The target was a DUF6292 domain-containing protein from Actinoplanes, of which the sequence shown may be a single domain. Its binding site lay mainly on two helical stretches, an alanine-rich one near the N-terminus and a largely hydrophobic one near the C-terminus, together with adjoining loops.

Target sequence: MTPWEYLRAVAEALEAAGVAVADWRADDDEGWIPFDRARPSAVTWDYDQAGLGWSAQTGWYLLLITSPGRRVSRPLPATATAEPSVVVAAVLDCR

The binder was a 121-residue nanobody with this starting sequence: QVQLQESGGGLVQPGGSLRLSCAASGRISSRNIASWFRQAPGKEREFVAVALFGGGKTFYADSVQGRFTVSRDDAKNTVYLQMNSLKPEDTAVYYCAIVVIISRFKSEVYWGQGTQVTVSA

Computed backbone of the complex, before any changes:
């Protein structure tokens, strides 16, 4: 099972739980699921860009980016192998 | 493997109330996420409400916050959406969805067929 397939499973779970996502991307070590700001969503962020980062070594984190290029990274309580529902719960709790 | 059946929709006047039900056939893990979406004619389907495991945490779209309540009866394998203070803007087909986690790499999403809610004077 590849990191691509894992991020797809998380993205699908996010969508079905009402967290609007735009895409998913992964390589062997890292992944990214940007939120879709054009659709109604269970979570919104007062930032120019927002999404979930994934590291095979350290797990899931929230990445928030402002237009001056400033970024904030917030670790989520979800390990790199967490079930997709755990990741979804962490995202919903973190708003 | 899991079939969802929505019910409880209908025609109601503004200010009225409806309670939607979504019954799941077969056994599903108690660790699932249940949600409601709606789709009005000519619009994209939109999020309404979500309930995490056991009904512990719930979240709502801004447009329904304070008027709608999602709940679960795990003994009956059923998810509810209580809709109060209904407005014409709430007119839509309402769908329930359940996310079932199969493995760390796979989840399955089941959707109901939808139930029509019409809010009209």
């Amino acid at each position: 099972m590849t990191p691509w397939e894992y991020l797809r499973a998380v993205a699908e779970a996010l969508e079905a739980a009402g967290v609007a996502v735009a895409d998913w991307r992964a390589d062997d070590d890292e992944g990214w699921i940007p939120f879709d700001r054009a659709r109604p969503s269970a979570v919104t962020w007062d930032y120019d860009q927002a999404g979930l980062g994934w590291s095979a070594q350290t797990g899931w984190y929230l990445l928030l980016i402002t237009s001056p290029g400033r970024r904030v990274s917030r670790p989520l309580p979800a390990t790199a192998t967490a079930e997709p529902s755990v990741v979804v719960a962490a995202v919903l709790d973190c708003r | 493997q899991v079939q969802l059946q929505e019910s409880g929709g209908g025609l109601v006047q503004p200010g009225g109330s409806l309670r939607l039900s979504c019954a799941a056939s077969g056994r599903i893990s108690s660790r699932n996420i249940a949600s409601w979406f709606r789709q009005a004619p000519g619009k994209e389907r939109e999020f309404v409400a979500v309930a995490l495991f056991g009904g512990g945490k719930t979240f709502y779209a801004d447009s329904v916050q304070g008027r709608f309540t999602v709940s679960r009866d795990d003994a009956k394998n059923t998810v509810y959406l209580q809709m109060n203070s209904l407005k014409p803007e709430d007119t839509a087909v309402y769908y329930c969805a359940i996310v079932v986690i199969i493995s760390r790499f796979k989840s399955e999403v089941y959707w109901g067929q939808g139930t029509q809610v019409t809010v009209s004077a």

Both chains were numbered sequentially, without an antibody numbering scheme. All structures and outcomes reflect how a structure prediction model saw the interface, and none was measured in a laboratory. Each mutant was made from, and compared with, the best design so far, called the template. Mutations always refer to the nanobody.

The first mutant carried S107F in CDR3, where the serine only grazed target A9, E12 and A13. It was predicted to bind much more weakly and could not be placed on the target with confidence. The space against this helix was probably too shallow for a phenyl ring.

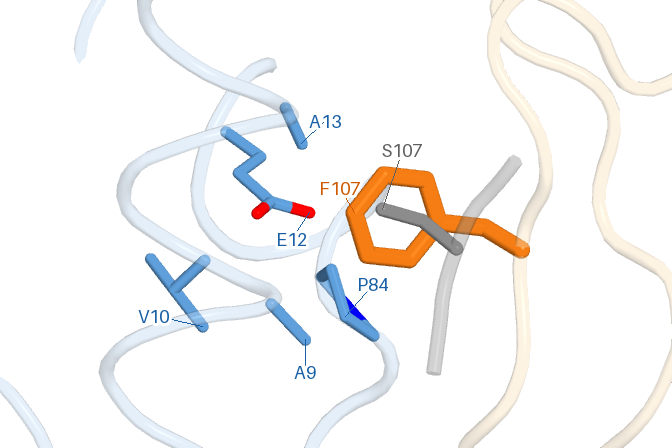
S107F is shown near target A9, E12 and A13, with the old side chain in gray, the new one in orange and target residues in blue. These views use one predicted model apiece and draw its polar contacts as dashes; the description keeps to bonds found in a majority of the models.

I33V shortened a CDR1 side chain that rested against target A17, S85 and V88. The mutation was predicted to weaken binding. Valine kept only the A17 contact, suggesting that the extra carbon of isoleucine helped it span the two helices.

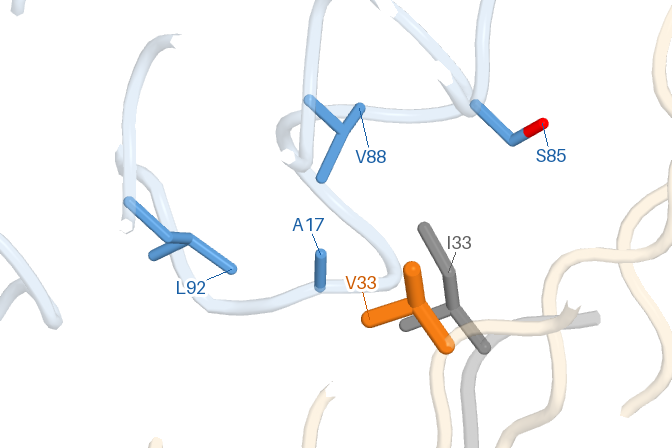
I33V is shown with target A17, S85, V88 and L92.

K57H in CDR2 was paired with K106N in CDR3, replacing lysines that lightly touched target D93 and A9, respectively. The double mutant was a poorer predicted binder, with no reliable pose. Removing positive charge near an acidic surface may have mattered, but the two mutations were not separated.

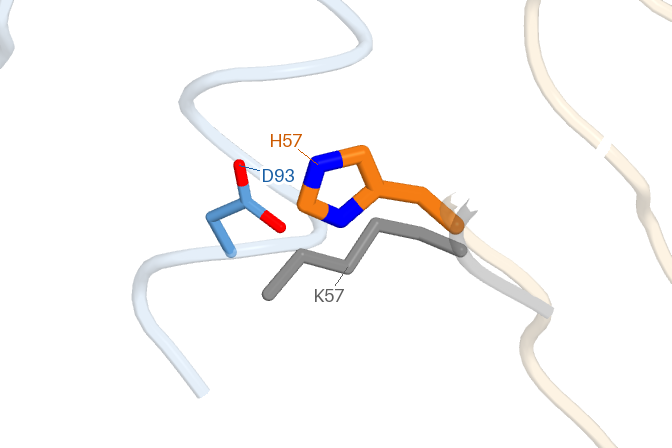
K57H is shown beside target D93.

E108K reversed the charge of a CDR3 residue that had no stable contact with the target. Predicted binding was essentially unchanged. The lysine found no partner either, consistent with a position outside the interface.

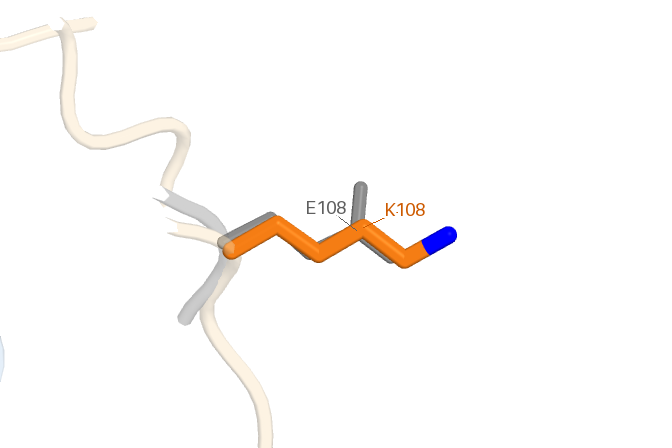
E108K is shown with no target residue close enough to draw.

In CDR2, V50W replaced a valine lying against target A17. This mutant was predicted to bind far worse, and its placement was uncertain. The large indole likely could not fit where the two proteins already met closely.

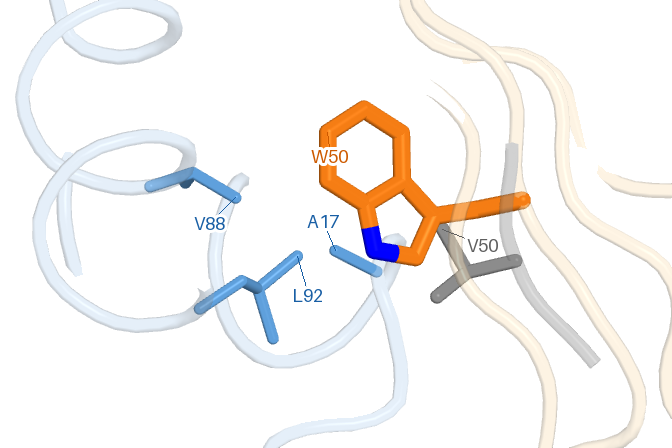
V50W is shown with target A17, V88 and L92.

R104M altered a CDR3 arginine that packed against target Y6 and T81. Weaker binding was predicted, and no dependable pose emerged. Methionine is long and flexible but lacks the charged, planar guanidinium group, so length alone seemed insufficient.

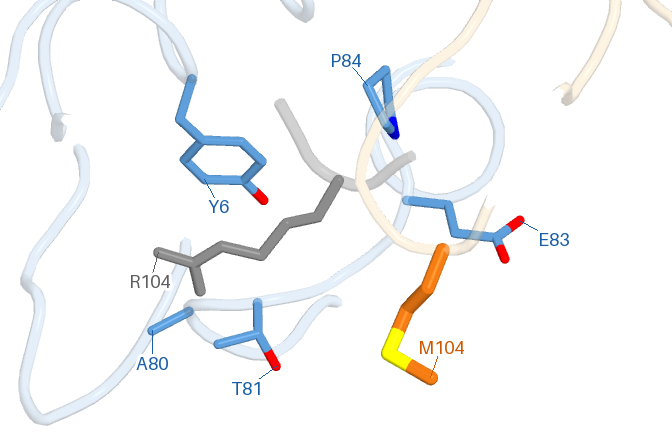
R104M is shown in superimposed designs near target Y6, T81, E83 and P84.

G55V added a side chain to a CDR2 position with no lasting target contact. The mutant was predicted to bind much more tightly and became the template. The valine packed against target S85 and V86, plausibly covering exposed surface at the start of the C-terminal helix. Other contacts shifted too: nanobody I33, L52 and F105 gained target A13, V88 and E5, respectively, while nanobody I33, F53 and I101 lost target S85.

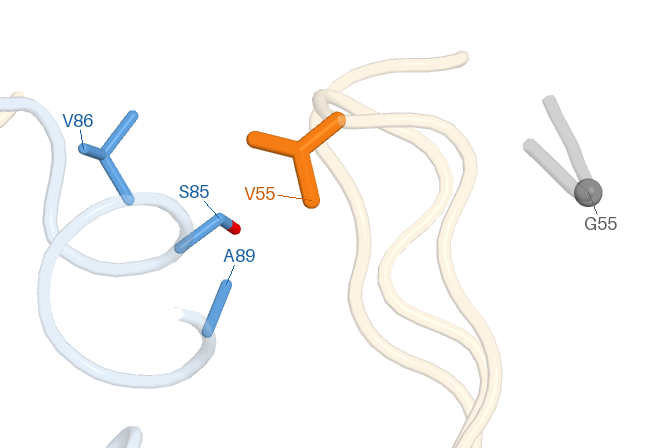
G55V is shown in superimposed designs with target S85, V86 and A89.

F59H changed a CDR2 ring that lay across target A89, L92 and D93. It was predicted to weaken binding. Histidine retained only L92, and a backbone hydrogen bond between nanobody Y60 and target R95 disappeared. The smaller, more polar ring probably covered this partly hydrophobic patch less well.

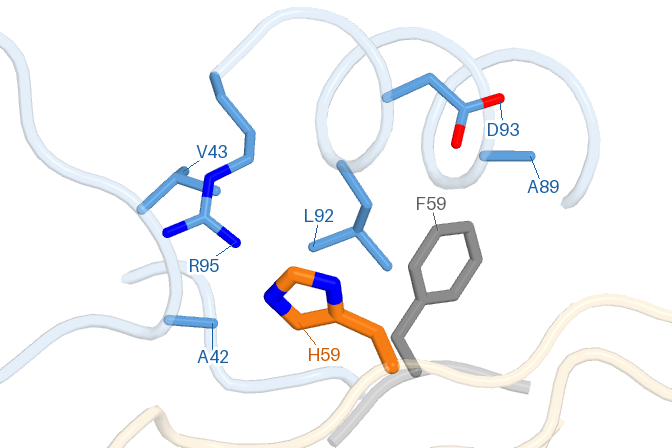
F59H is shown with target A89, L92, D93 and R95.

R104S substituted a short polar residue for the arginine that contacted target Y6 and T81. The result was a much poorer predicted binder. Serine merely brushed target Y6, E83 and P84, apparently lacking the reach to replace the arginine's packing.

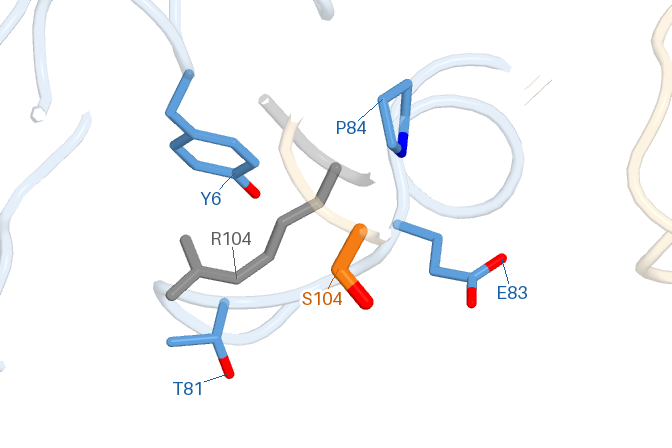
R104S is shown with target Y6, T81, E83 and P84.

R104G removed the same side chain from its place against target Y6 and T81 altogether. This mutant was predicted to bind worse. Glycine made only marginal contact with target E83 and P84, and nanobody F105 lost target E5, although CDR3 gained packing on target A9 and E12. Arginine's combination of reach and charge again appeared useful, but the contacts did not explain why glycine cost less than serine.

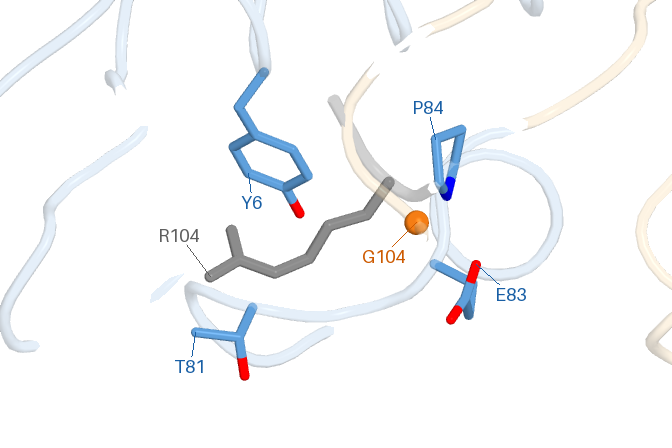
R104G is shown with target Y6, T81, E83 and P84.

V50A trimmed the CDR2 valine that sat on target A17. The mutant was predicted to bind more weakly. Alanine still touched A17 but presumably filled less of the space. Together with the tryptophan result, this pointed to a narrow size preference.

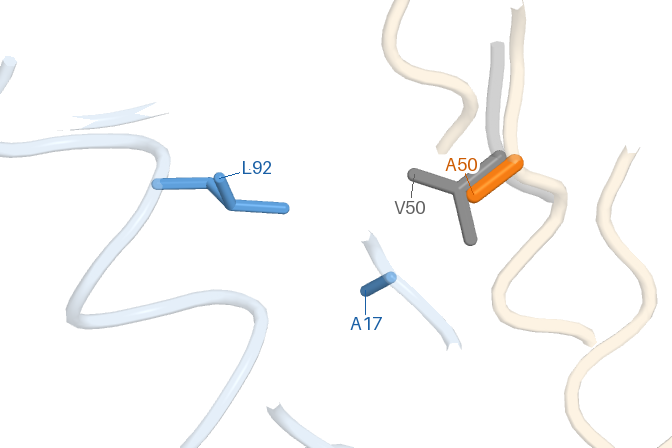
V50A is shown with target A17 and L92.

S107T added a methyl group to the CDR3 serine, which in this template formed a hydrogen bond with target E12. The mutation was predicted to strengthen binding and was carried forward. Threonine kept the hydrogen bond and also packed on target A9, while nanobody I33 lost target A13. One methyl group seemed to suit the shallow space that had not accepted phenylalanine.

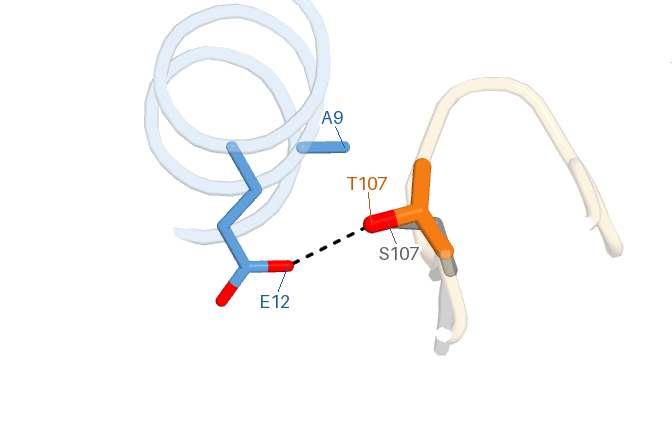
S107T is shown with target A9 and E12.

R104G was next combined with F105Y in CDR3. The arginine had contacted target Y6, T81 and E83, and the phenylalanine target M1, E5 and Y6. The pair was predicted to bind far more weakly. Glycine had no persistent contact and tyrosine kept only M1. Since R104G had been unfavorable alone, it probably contributed, but this mutant could not apportion the loss.

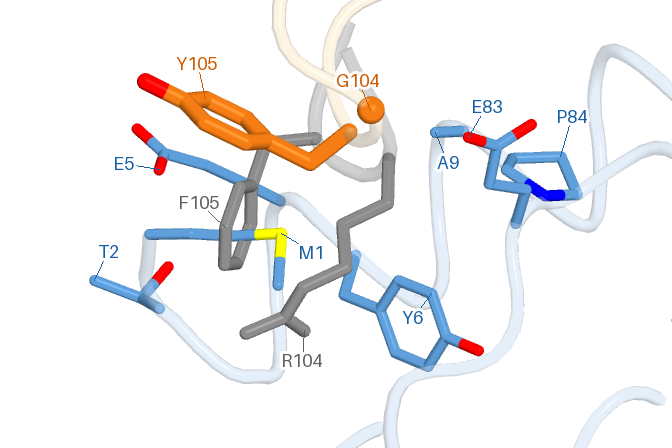
R104G and F105Y are shown near target M1, E5, Y6 and E83.

R31L and N32D were introduced together in CDR1, where the arginine formed a salt bridge with target E83 and the asparagine had no regular partner. This mutant was a better predicted binder and became the template. Neither new residue contacted the target consistently. Elsewhere, nanobody F59 exchanged target A89 for R95, and nanobody V99 lost target A16. These contacts did not account for the improvement, and neither mutation could be credited alone.

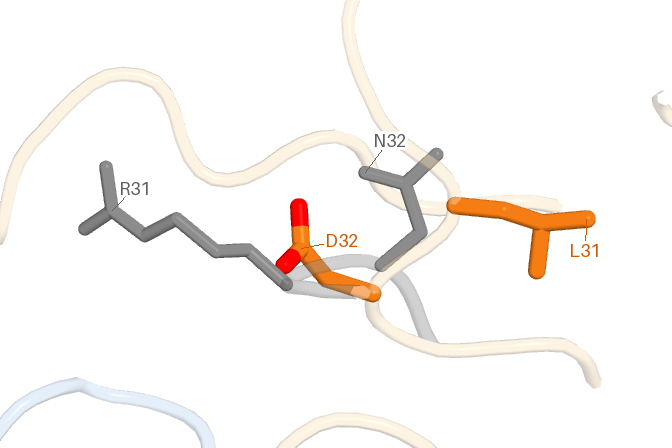
R31L and N32D are shown in superimposed designs, with no target residue close enough to draw.

T107S restored serine in place of the threonine that packed on target A9 and hydrogen-bonded to target E12. The reversion was predicted to weaken binding greatly. Serine only skimmed both residues, and nanobody K57 and I101 lost their packing on target D93 and S85, respectively. The branched side chain may have both supplied packing and held the hydroxyl toward E12.

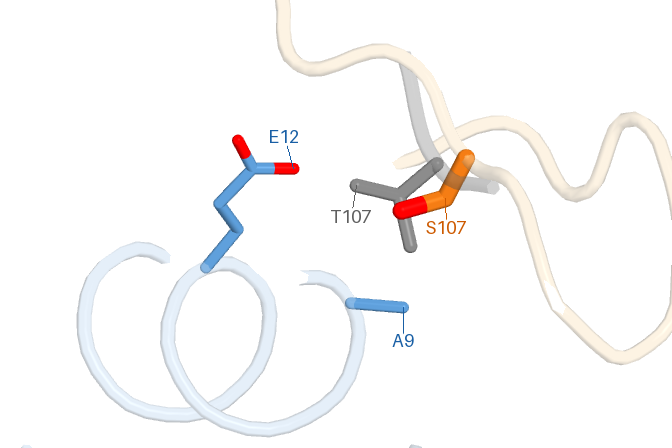
T107S is shown with target A9 and E12.

A97I enlarged a residue at the base of CDR3 that was in slight contact with target A16. The mutant was predicted to bind about as well as the template, which was retained. Isoleucine packed on A16, but nanobody V109 ceased to, so one contact may simply have replaced another.

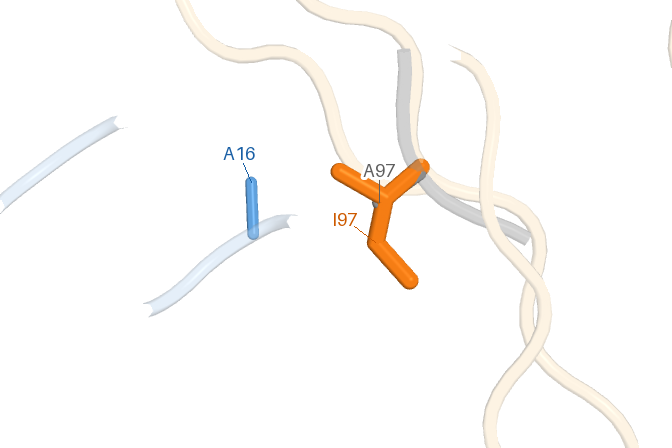
A97I is shown beside target A16.

F105Y alone added a hydroxyl to the CDR3 ring lying on target M1, E5 and Y6. It made little difference to predicted binding and was not kept. Tyrosine preserved all three contacts, although nanobody K57 lost its packing on target D93. Either ring therefore seemed acceptable with R104 present, supporting the inference that removing the arginine drove the loss in the earlier pair.

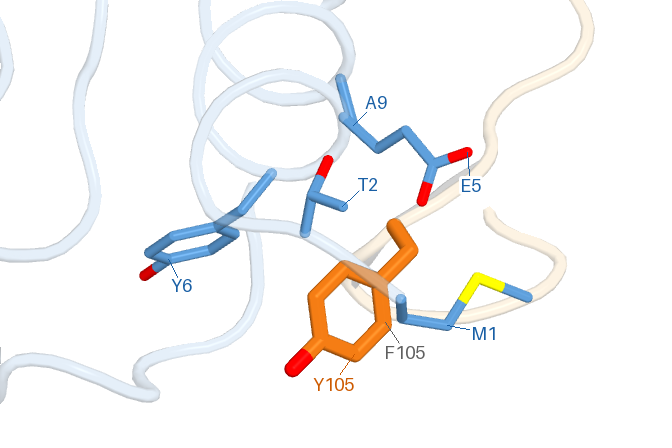
F105Y is shown with target M1, E5, Y6 and A9.

The best design overall carried R31L, N32D, G55V and S107T. It had a confidently modelled interface and was predicted to bind much more tightly than the starting nanobody.

Final sequence: QVQLQESGGGLVQPGGSLRLSCAASGRISSLDIASWFRQAPGKEREFVAVALFGVGKTFYADSVQGRFTVSRDDAKNTVYLQMNSLKPEDTAVYYCAIVVIISRFKTEVYWGQGTQVTVSA

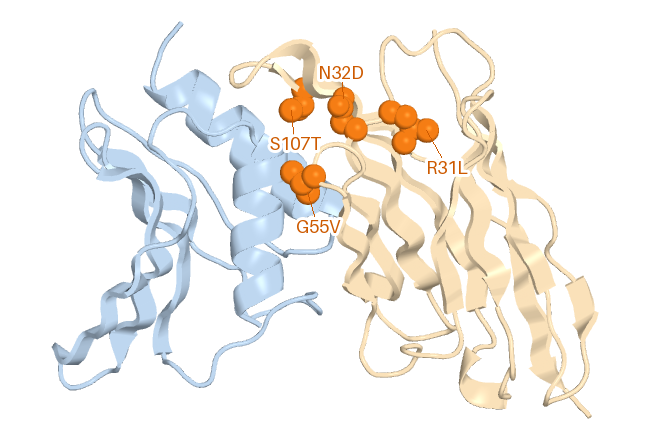
The final complex is shown with the target in pale blue, the nanobody in pale orange and side chains differing from the start as orange spheres.

Overall, the predictions favored closely fitted side chains against both target helices. On the N-terminal helix, they favored threonine at nanobody position 107, offering a hydroxyl to target E12 and packing to target A9, and a medium-sized valine at position 50 against target A17. Near target Y6, they preferred arginine at nanobody position 104 to every replacement tried, with either phenylalanine or tyrosine beside it at 105. Along the C-terminal helix, they favored nanobody V55 over target V86, I33 near target S85, and F59 across target L92, D93 and R95.

The final model also included a salt bridge from nanobody K57 to target D93, framework packing by F37 and F47 around target A16 to G18, and a hydrogen bond from nanobody S35 to the backbone of target A16, although none was tested in isolation. The mutations tried at nanobody positions 97 and 108 were neutral, and CDR1 positions 31 and 32 mattered as a pair for unexplained reasons. The predictions argued against bulky aromatics at nanobody positions 50 and 107, shorter side chains at 33, 50 and 107, a more polar ring at 59, and loss of the arginine at 104.